# Substitutions in a minibinder for a Pseudomonadota HTH domain-containing protein

The target is an HTH domain-containing protein from Pseudomonadota.

Target sequence: MKRIEIEVVNPKQEQAHLLNWASNLDKGHKGKAATPKLRFASYKVLHSMLTEKRMALLEYVANNQGLSIRQLAIELERDYKNVYDDVQRLMSIGLIEVQNATLYVPYDEIDIRKTLRASV

Starting minibinder: SLFEELINSIEEVQKEVEKEHKEEPSDDTKKVLELLEELKSDVKSYYFNGGSADILFVKATSYMRDILNYASKKARKLMKKVIRNFFAFMAQ

The two are predicted to dock like this:
Amino acid sequence: MKRIEIEVVNPKQEQAHLLNWASNLDKGHKGKAATPKLRFASYKVLHSMLTEKRMALLEYVANNQGLSIRQLAIELERDYKNVYDDVQRLMSIGLIEVQNATLYVPYDEIDIRKTLRASV
Amino acid sequence: SLFEELINSIEEVQKEVEKEHKEEPSDDTKKVLELLEELKSDVKSYYFNGGSADILFVKATSYMRDILNYASKKARKLMKKVIRNFFAFMAQ
Repeated sequence: MKRIEIEVVNPKQEQAHLLNWASNLDKGHKGKAATPKLRFASYKVLHSMLTEKRMALLEYVANNQGLSIRQLAIELERDYKNVYDDVQRLMSIGLIEVQNATLYVPYDEIDIRKTLRASV
Repeated sequence: SLFEELINSIEEVQKEVEKEHKEEPSDDTKKVLELLEELKSDVKSYYFNGGSADILFVKATSYMRDILNYASKKARKLMKKVIRNFFAFMAQ
């Protein structure tokens, strides 16, 4: 099962995570955090990119792979231009891919995480 | 400038990985070179053409994490400077 993790982080936390990740790899801890990650700088950005309509579109494509954008718009009963824009946005962050002019979702699961306690 | 420091640090990694790839071609070095070019191109496009700093943040941090996963130890050491320069560049 292919999974992608989505988190909201501040820039200082993300810099520290990346530097720490490099150090862990130097210690031979490769593969444990090979899970793909998308890190957004704010919840405003996350919500603006992953709208309710875009998430519904993503789920539809994941369960009906191999459609063109035009076929997708027909099946969703949505305006072509709006569906095209949604697909382009999801492609820009890697949640949808195109092969032979048809749409695929490379993940089975999205894991949206928020750590509430800084030290437990 | 912070832009020039960032671009120069990316190019330093590119030079190292290009050398590694020439000496021993591999899927890993090919992937790292592709990701470095994507990172450099997106940073340049943001700097010269404008756009969303938020989208750059999402894409660039994903590129840098993937580069670390495929890079040699030497390239990862050079990437630490890229990481620091990227966040300094974004903070201005």

All structures and binding changes described here are computed predictions, not experimental observations.

## F57N

Is F57N in the binder predicted to raise, lower or preserve binding to the target?

Result: It is predicted to lower it. In the parent, for now the starting design, F57 projects from helix 3 against target V9, P11, E14, R39, F40 and A41. Asparagine only grazes R39 and A41. Binder V58 and T61 pick up contacts, but these apparently cannot replace a broad aromatic surface. F57 stays.

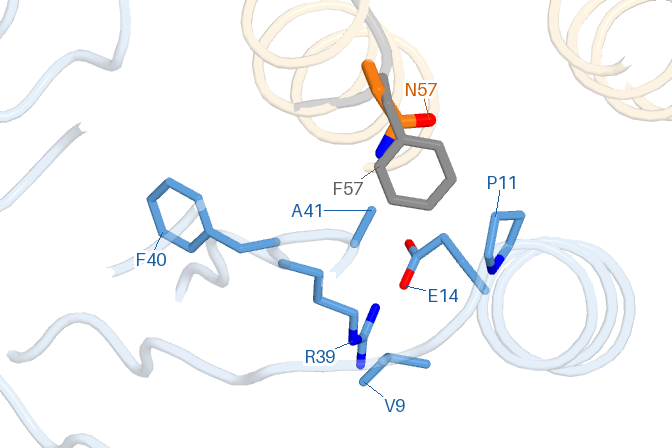
F57N beside target V9, P11, E14, R39, F40 and A41, with the old side chain gray, the new one orange and target residues blue. Dashes in these pictures mark polar contacts in a single prediction; the text counts only contacts that most of the models share.

## V58L

Does V58L improve predicted binding, or is it a liability?

Result: It's a predicted liability. Valine at this helix 3 position rests against target F40, while leucine also reaches L38 and I93. Extra hydrophobic contact would normally be welcome, so the contacts don't explain the loss. The longer side chain may fit awkwardly, and the parent keeps valine.

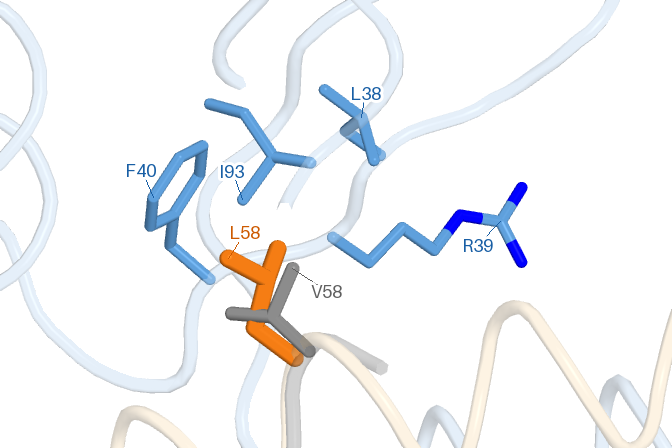
V58L with target L38, R39, F40 and I93.

## D54F

How does D54F affect the computed favourability of binding?

Result: It goes down in the model. Aspartate and phenylalanine both lie against target V45 from helix 3, so the ring finds no new partner for its hydrophobic surface. Binder T61 also loses touch with target E14. The substitution is dropped.

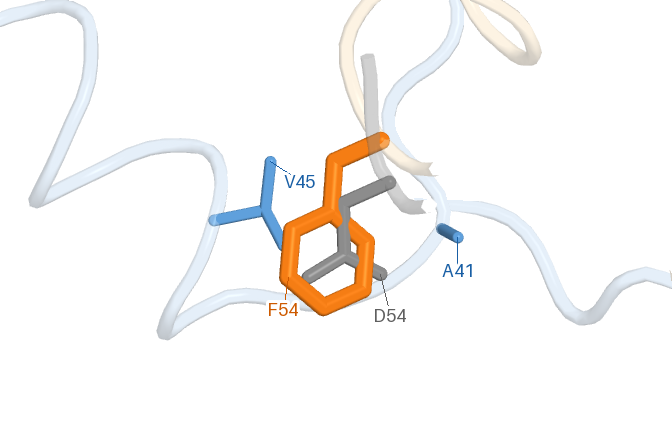
D54F with target A41 and V45.

## T61K

By the model's estimate, does T61K strengthen, weaken or preserve binding?

Result: It weakens it greatly, by this estimate. T61, on helix 3, touches target E14, which might seem a natural partner for lysine. The variant yields no reliable bound structure, however, so its contacts can't be read. A long, charged side chain may simply lack room here. Threonine remains.

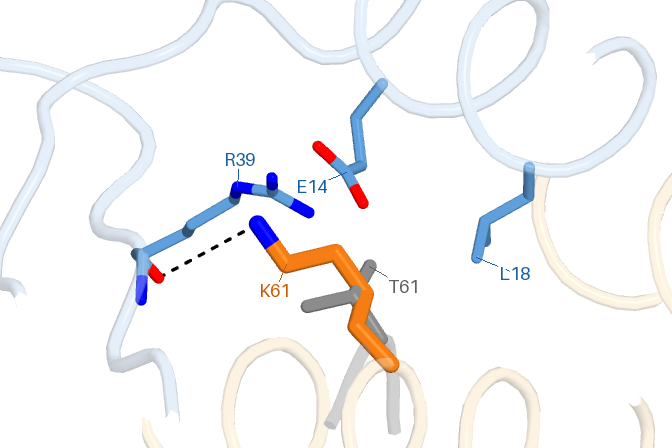
T61K with target E14, L18 and R39.

## D54Q

What is the predicted consequence of D54Q for target engagement?

Result: Probably weaker engagement. Glutamine keeps aspartate's contact with target V45, adds F40 and hydrogen bonds to the backbone of R39 and A41. Those gains don't account for the outcome. Both replacements at binder position 54 are larger and uncharged, so aspartate's compactness or charge may matter. It stays.

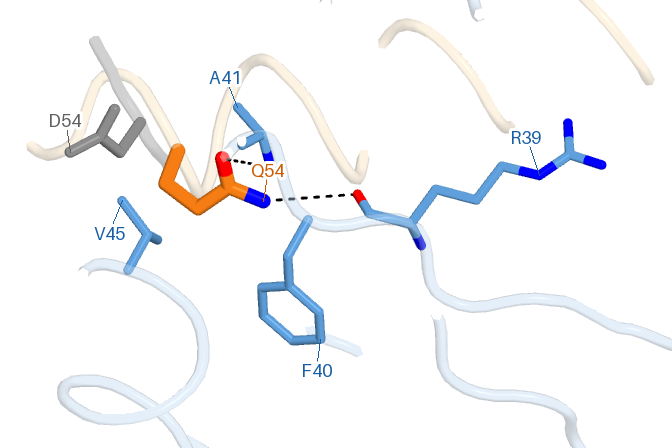
D54Q with target R39, F40, A41 and V45.

## V58K

Is the V58K variant expected to be a stronger binder?

Result: No, it is predicted to be much weaker. Valine's contact with target F40 gives way to a complex the model cannot place with confidence. Burying a charge among hydrophobic residues is probably costly, and the leucine result suggests that extra length is unwelcome too. V58 is retained.

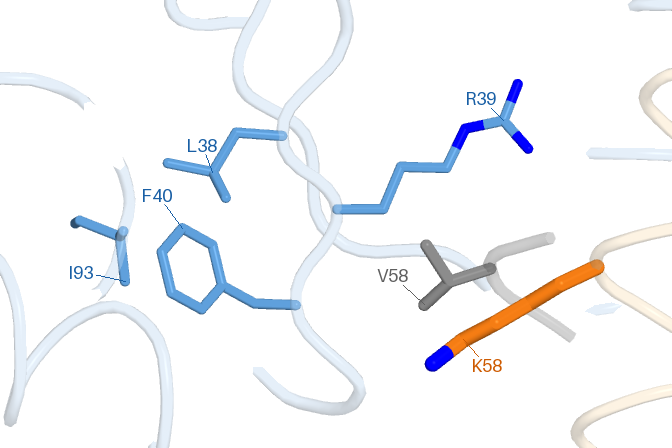
V58K with target L38, R39, F40 and I93.

## L68F

Should we expect L68F to raise, lower or preserve binding?

Result: The prediction is lower binding. L68, on helix 3, nestles against L18, W21 and A22 of a target helix. Phenylalanine keeps A22 and reaches L25 but leaves L18 and W21, and binder N69 loses its hydrogen bond to W21. The flat ring seems a poorer fit than branched leucine, which stays.

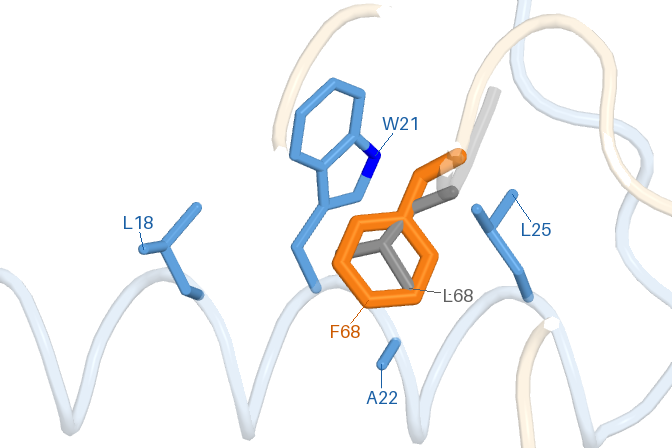
L68F with target L18, W21, A22 and L25.

## I83V

Is I83V a predicted improvement or a liability?

Result: Neither; it's neutral in the model. Valine is a carbon shorter but still meets target L18 and L19 from helix 4, which probably explains the tolerance. Binder F57, T61 and F87 shed some contact without evident cost. With nothing gained, the parent keeps I83.

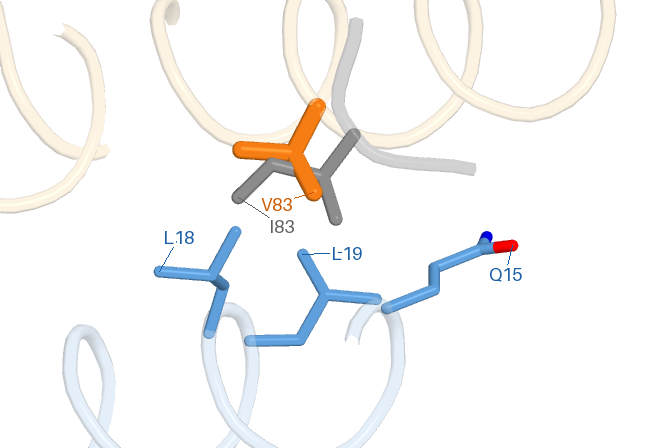
I83V with target Q15, L18 and L19.

## K80V

What does K80V do to the predicted favourability of binding?

Result: It is essentially unaffected in the calculation. K80, on helix 4, lies along target L19 and A22 and forms a salt bridge with D26. Valine retains only L19. The bridge appears dispensable, perhaps because water competes for exposed charges and binder R76 also pairs with D26. K80V is not adopted.

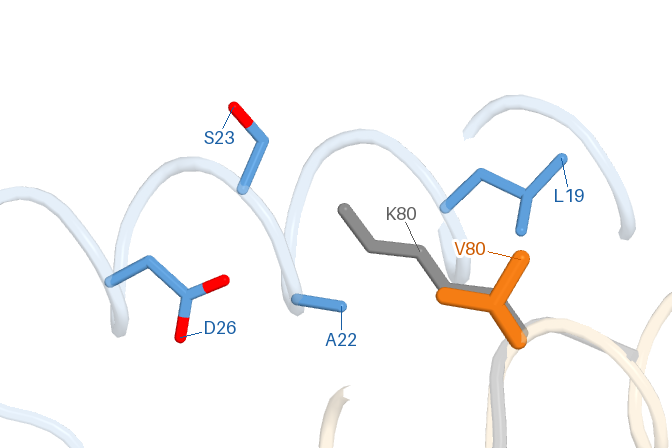
K80V with target L19, A22, S23 and D26.

## L68H

What is the best estimate for L68H: stronger, weaker or unchanged binding?

Result: Weaker, by this estimate. Histidine holds on to target W21 and A22 but loses L18, and it brings polar atoms into a hydrophobic patch. Both rings tried here give up L18, which suggests that this contact is part of leucine's value. L68 stays.

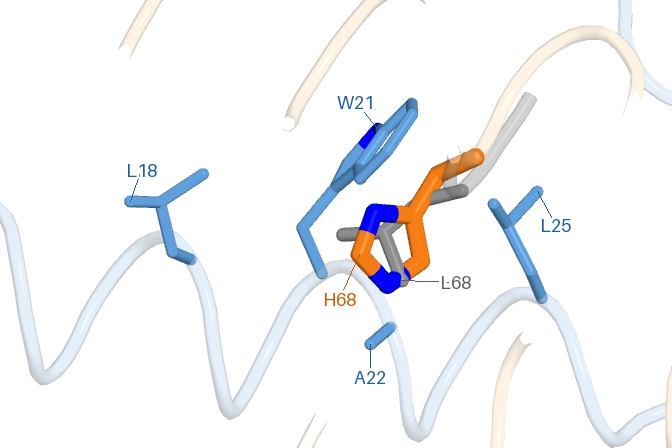
L68H with target L18, W21, A22 and L25.

## M64L

How is target engagement predicted to respond to M64L?

Result: Probably stronger engagement. Methionine on helix 3 only brushes target L18, whereas leucine settles against it. Binder V58 also gains target I93, although F57 and T61 lose E14 and R65 loses K37. A branched, less flexible side chain plausibly makes a snugger partner for L18. This variant becomes the parent.

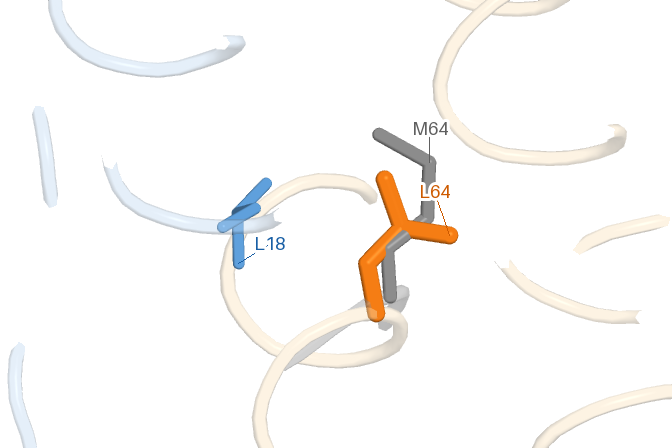
M64L with target L18.

## R65W

Does the model make the R65W variant a stronger binder?

Result: Yes, it is predicted to be stronger. In the parent, R65 on helix 3 touches target L18 and W21 but puts a positive charge near target R39. Tryptophan keeps both contacts, extends to E14, H17 and R39, and hydrogen bonds to E14. On helix 4, binder R76 and K80 gain hydrogen bonds to the backbone of target L25 and to S23, respectively.

Relief of charge repulsion, broader packing and the new hydrogen bonds could all contribute. R65W joins M64L in the new parent.

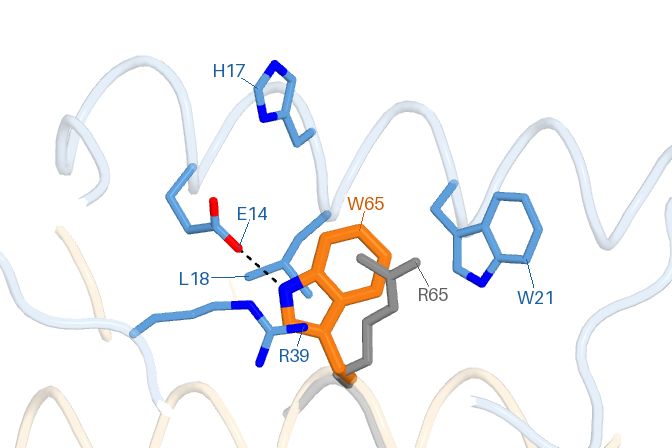
R65W with target E14, H17, L18, W21 and R39.

## N69D

Does N69D raise, lower or preserve computed binding?

Result: It preserves it, as modelled. N69, on helix 3, hydrogen bonds to target W21 and to the backbone of G31 in a loop. Aspartate loses G31 but can still accept the bond from W21, which may be the more useful interaction. The parent is unchanged.

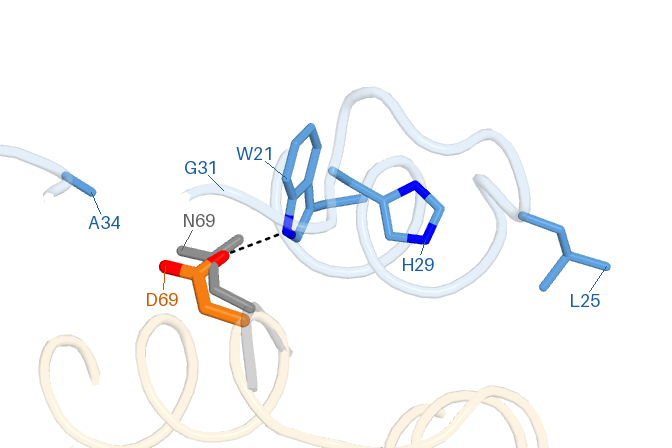
N69D with target W21, L25, H29, G31 and A34.

## F48D

Does F48D help predicted binding or hurt it?

Result: Neither; it is predicted to be neutral. This helix 2 position makes no consistent target contact as phenylalanine or aspartate, which likely explains why such a drastic chemical change goes unnoticed. F48 stays.

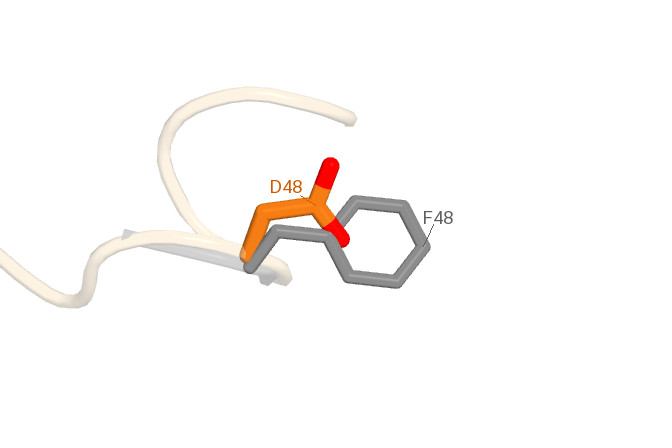
F48D, with no target residue near enough to draw.

## S52D

How is the modelled favourability of binding affected by S52D?

Result: It is about the same in the model. S52, in a binder loop, only skims target M49. Aspartate forms a salt bridge with target R89, but the attraction may be offset by the cost of shedding water and restraining flexible groups. S52D is not carried forward.

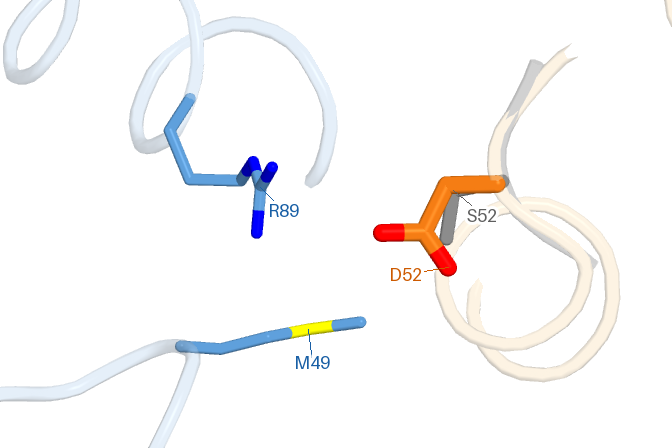
S52D with target M49 and R89.

## L64W

Is L64W estimated to strengthen, weaken or preserve binding?

Result: It weakens it sharply, by this estimate. Tryptophan touches target L18 as leucine does, but binder L68 loses L18 and binder W65 loses its packing against target E14. New contacts between binder T61 and target R39 don't compensate. The bulky ring probably pushes its neighbours out of place, and L64 is kept.

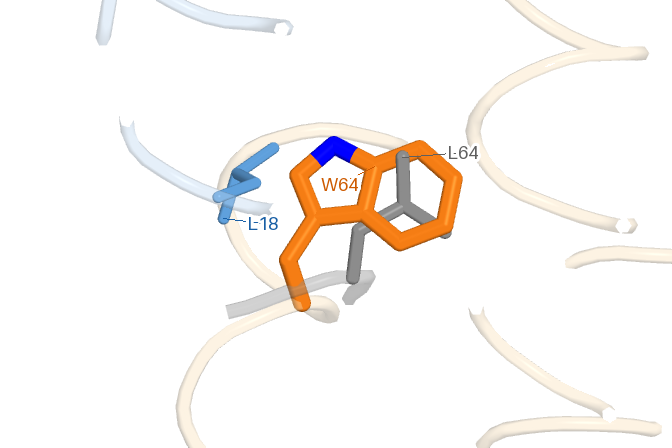
L64W with target L18.

## K73R

What change in target engagement is predicted for K73R?

Result: Probably no change. On helix 4, lysine's contact with target D26 is exchanged for arginine's with L25, and binder R76 moves its hydrogen bond from the backbone of target L25 to that of N24. The charge is conserved and the trade looks even. The parent keeps K73.

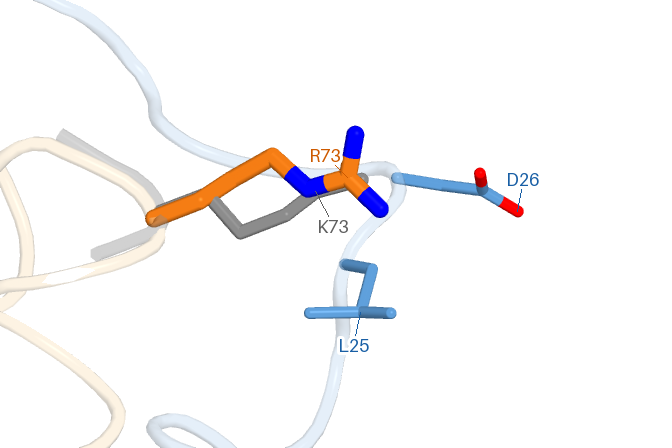
K73R with target L25 and D26.

## N49D

Is the N49D variant predicted to bind more strongly?

Result: No, it is expected to bind about as well. Neither residue at this position in binder helix 2 has a stable target contact. A salt bridge between binder D28 and target K32 disappears, as it does with L64W and K73R, here at no apparent cost. N49 remains.

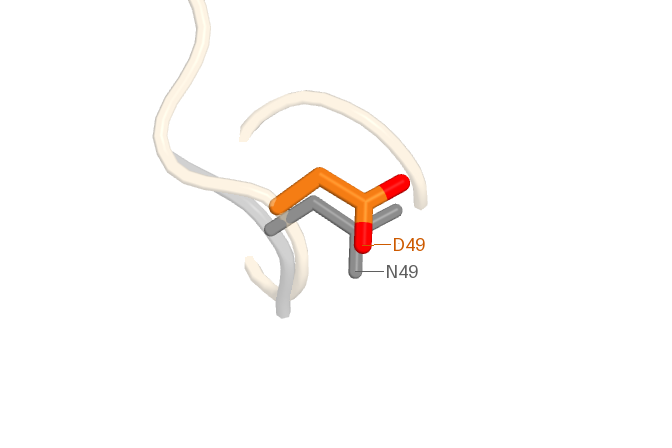
N49D, with no target residue close enough to show.

## I67M

Is I67M expected to raise, lower or preserve binding?

Result: It is predicted to preserve it. Although position 67 lies on helix 3 beside L68, neither isoleucine nor methionine steadily touches the target, so the swap probably changes little at the interface. Binder D28 again loses target K32. The substitution is not kept.

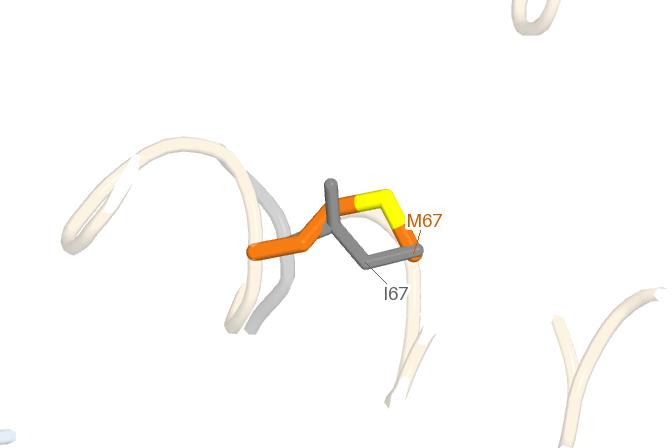
I67M, with no target residue within drawing range.

## The final design

The best design carries M64L and R65W. Its interface is modelled with confidence, and its predicted binding is far better than that of the starting design.

Final sequence: SLFEELINSIEEVQKEVEKEHKEEPSDDTKKVLELLEELKSDVKSYYFNGGSADILFVKATSYLWDILNYASKKARKLMKKVIRNFFAFMAQ

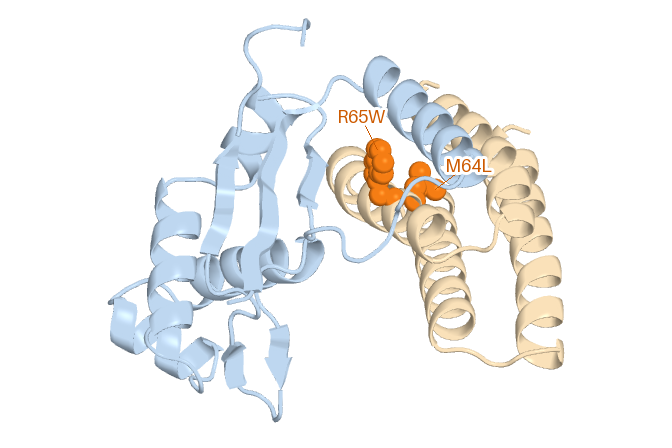
The final complex, with the target pale blue, the binder pale orange and the substituted side chains, L64 and W65, as orange spheres.

## What this target wants from a binder

The predictions favor well-fitted hydrophobic side chains on binder helices 3 and 4. Target L18 is a hub, met by binder L64, W65, L68, I83 and F87. Leucine is the best residue tried at both 64 and 68, while 83 accepts isoleucine or valine. At 65, tryptophan is favored over arginine, spanning target E14 to W21 without placing a positive charge near R39.

Earlier in helix 3, the predictions favor a broad aromatic at 57 against target V9, P11 and R39 to A41, and a compact valine at 58 against F40. They also favor keeping aspartate at 54 and threonine at 61. Position 69 can hydrogen bond to target W21 as either asparagine or aspartate.

The substitutions to avoid, by these predictions, are above all lysine at 58 or 61 and tryptophan at 64, followed by rings at 68, larger uncharged residues at 54, asparagine at 57 and leucine at 58. Adding a salt bridge at 52 or removing one at 80 makes little computed difference, as do the changes at 48, 49, 67 and 73. Extra contacts alone are an unreliable guide: the predictions favor side chains that fit their site and leave their neighbours well seated.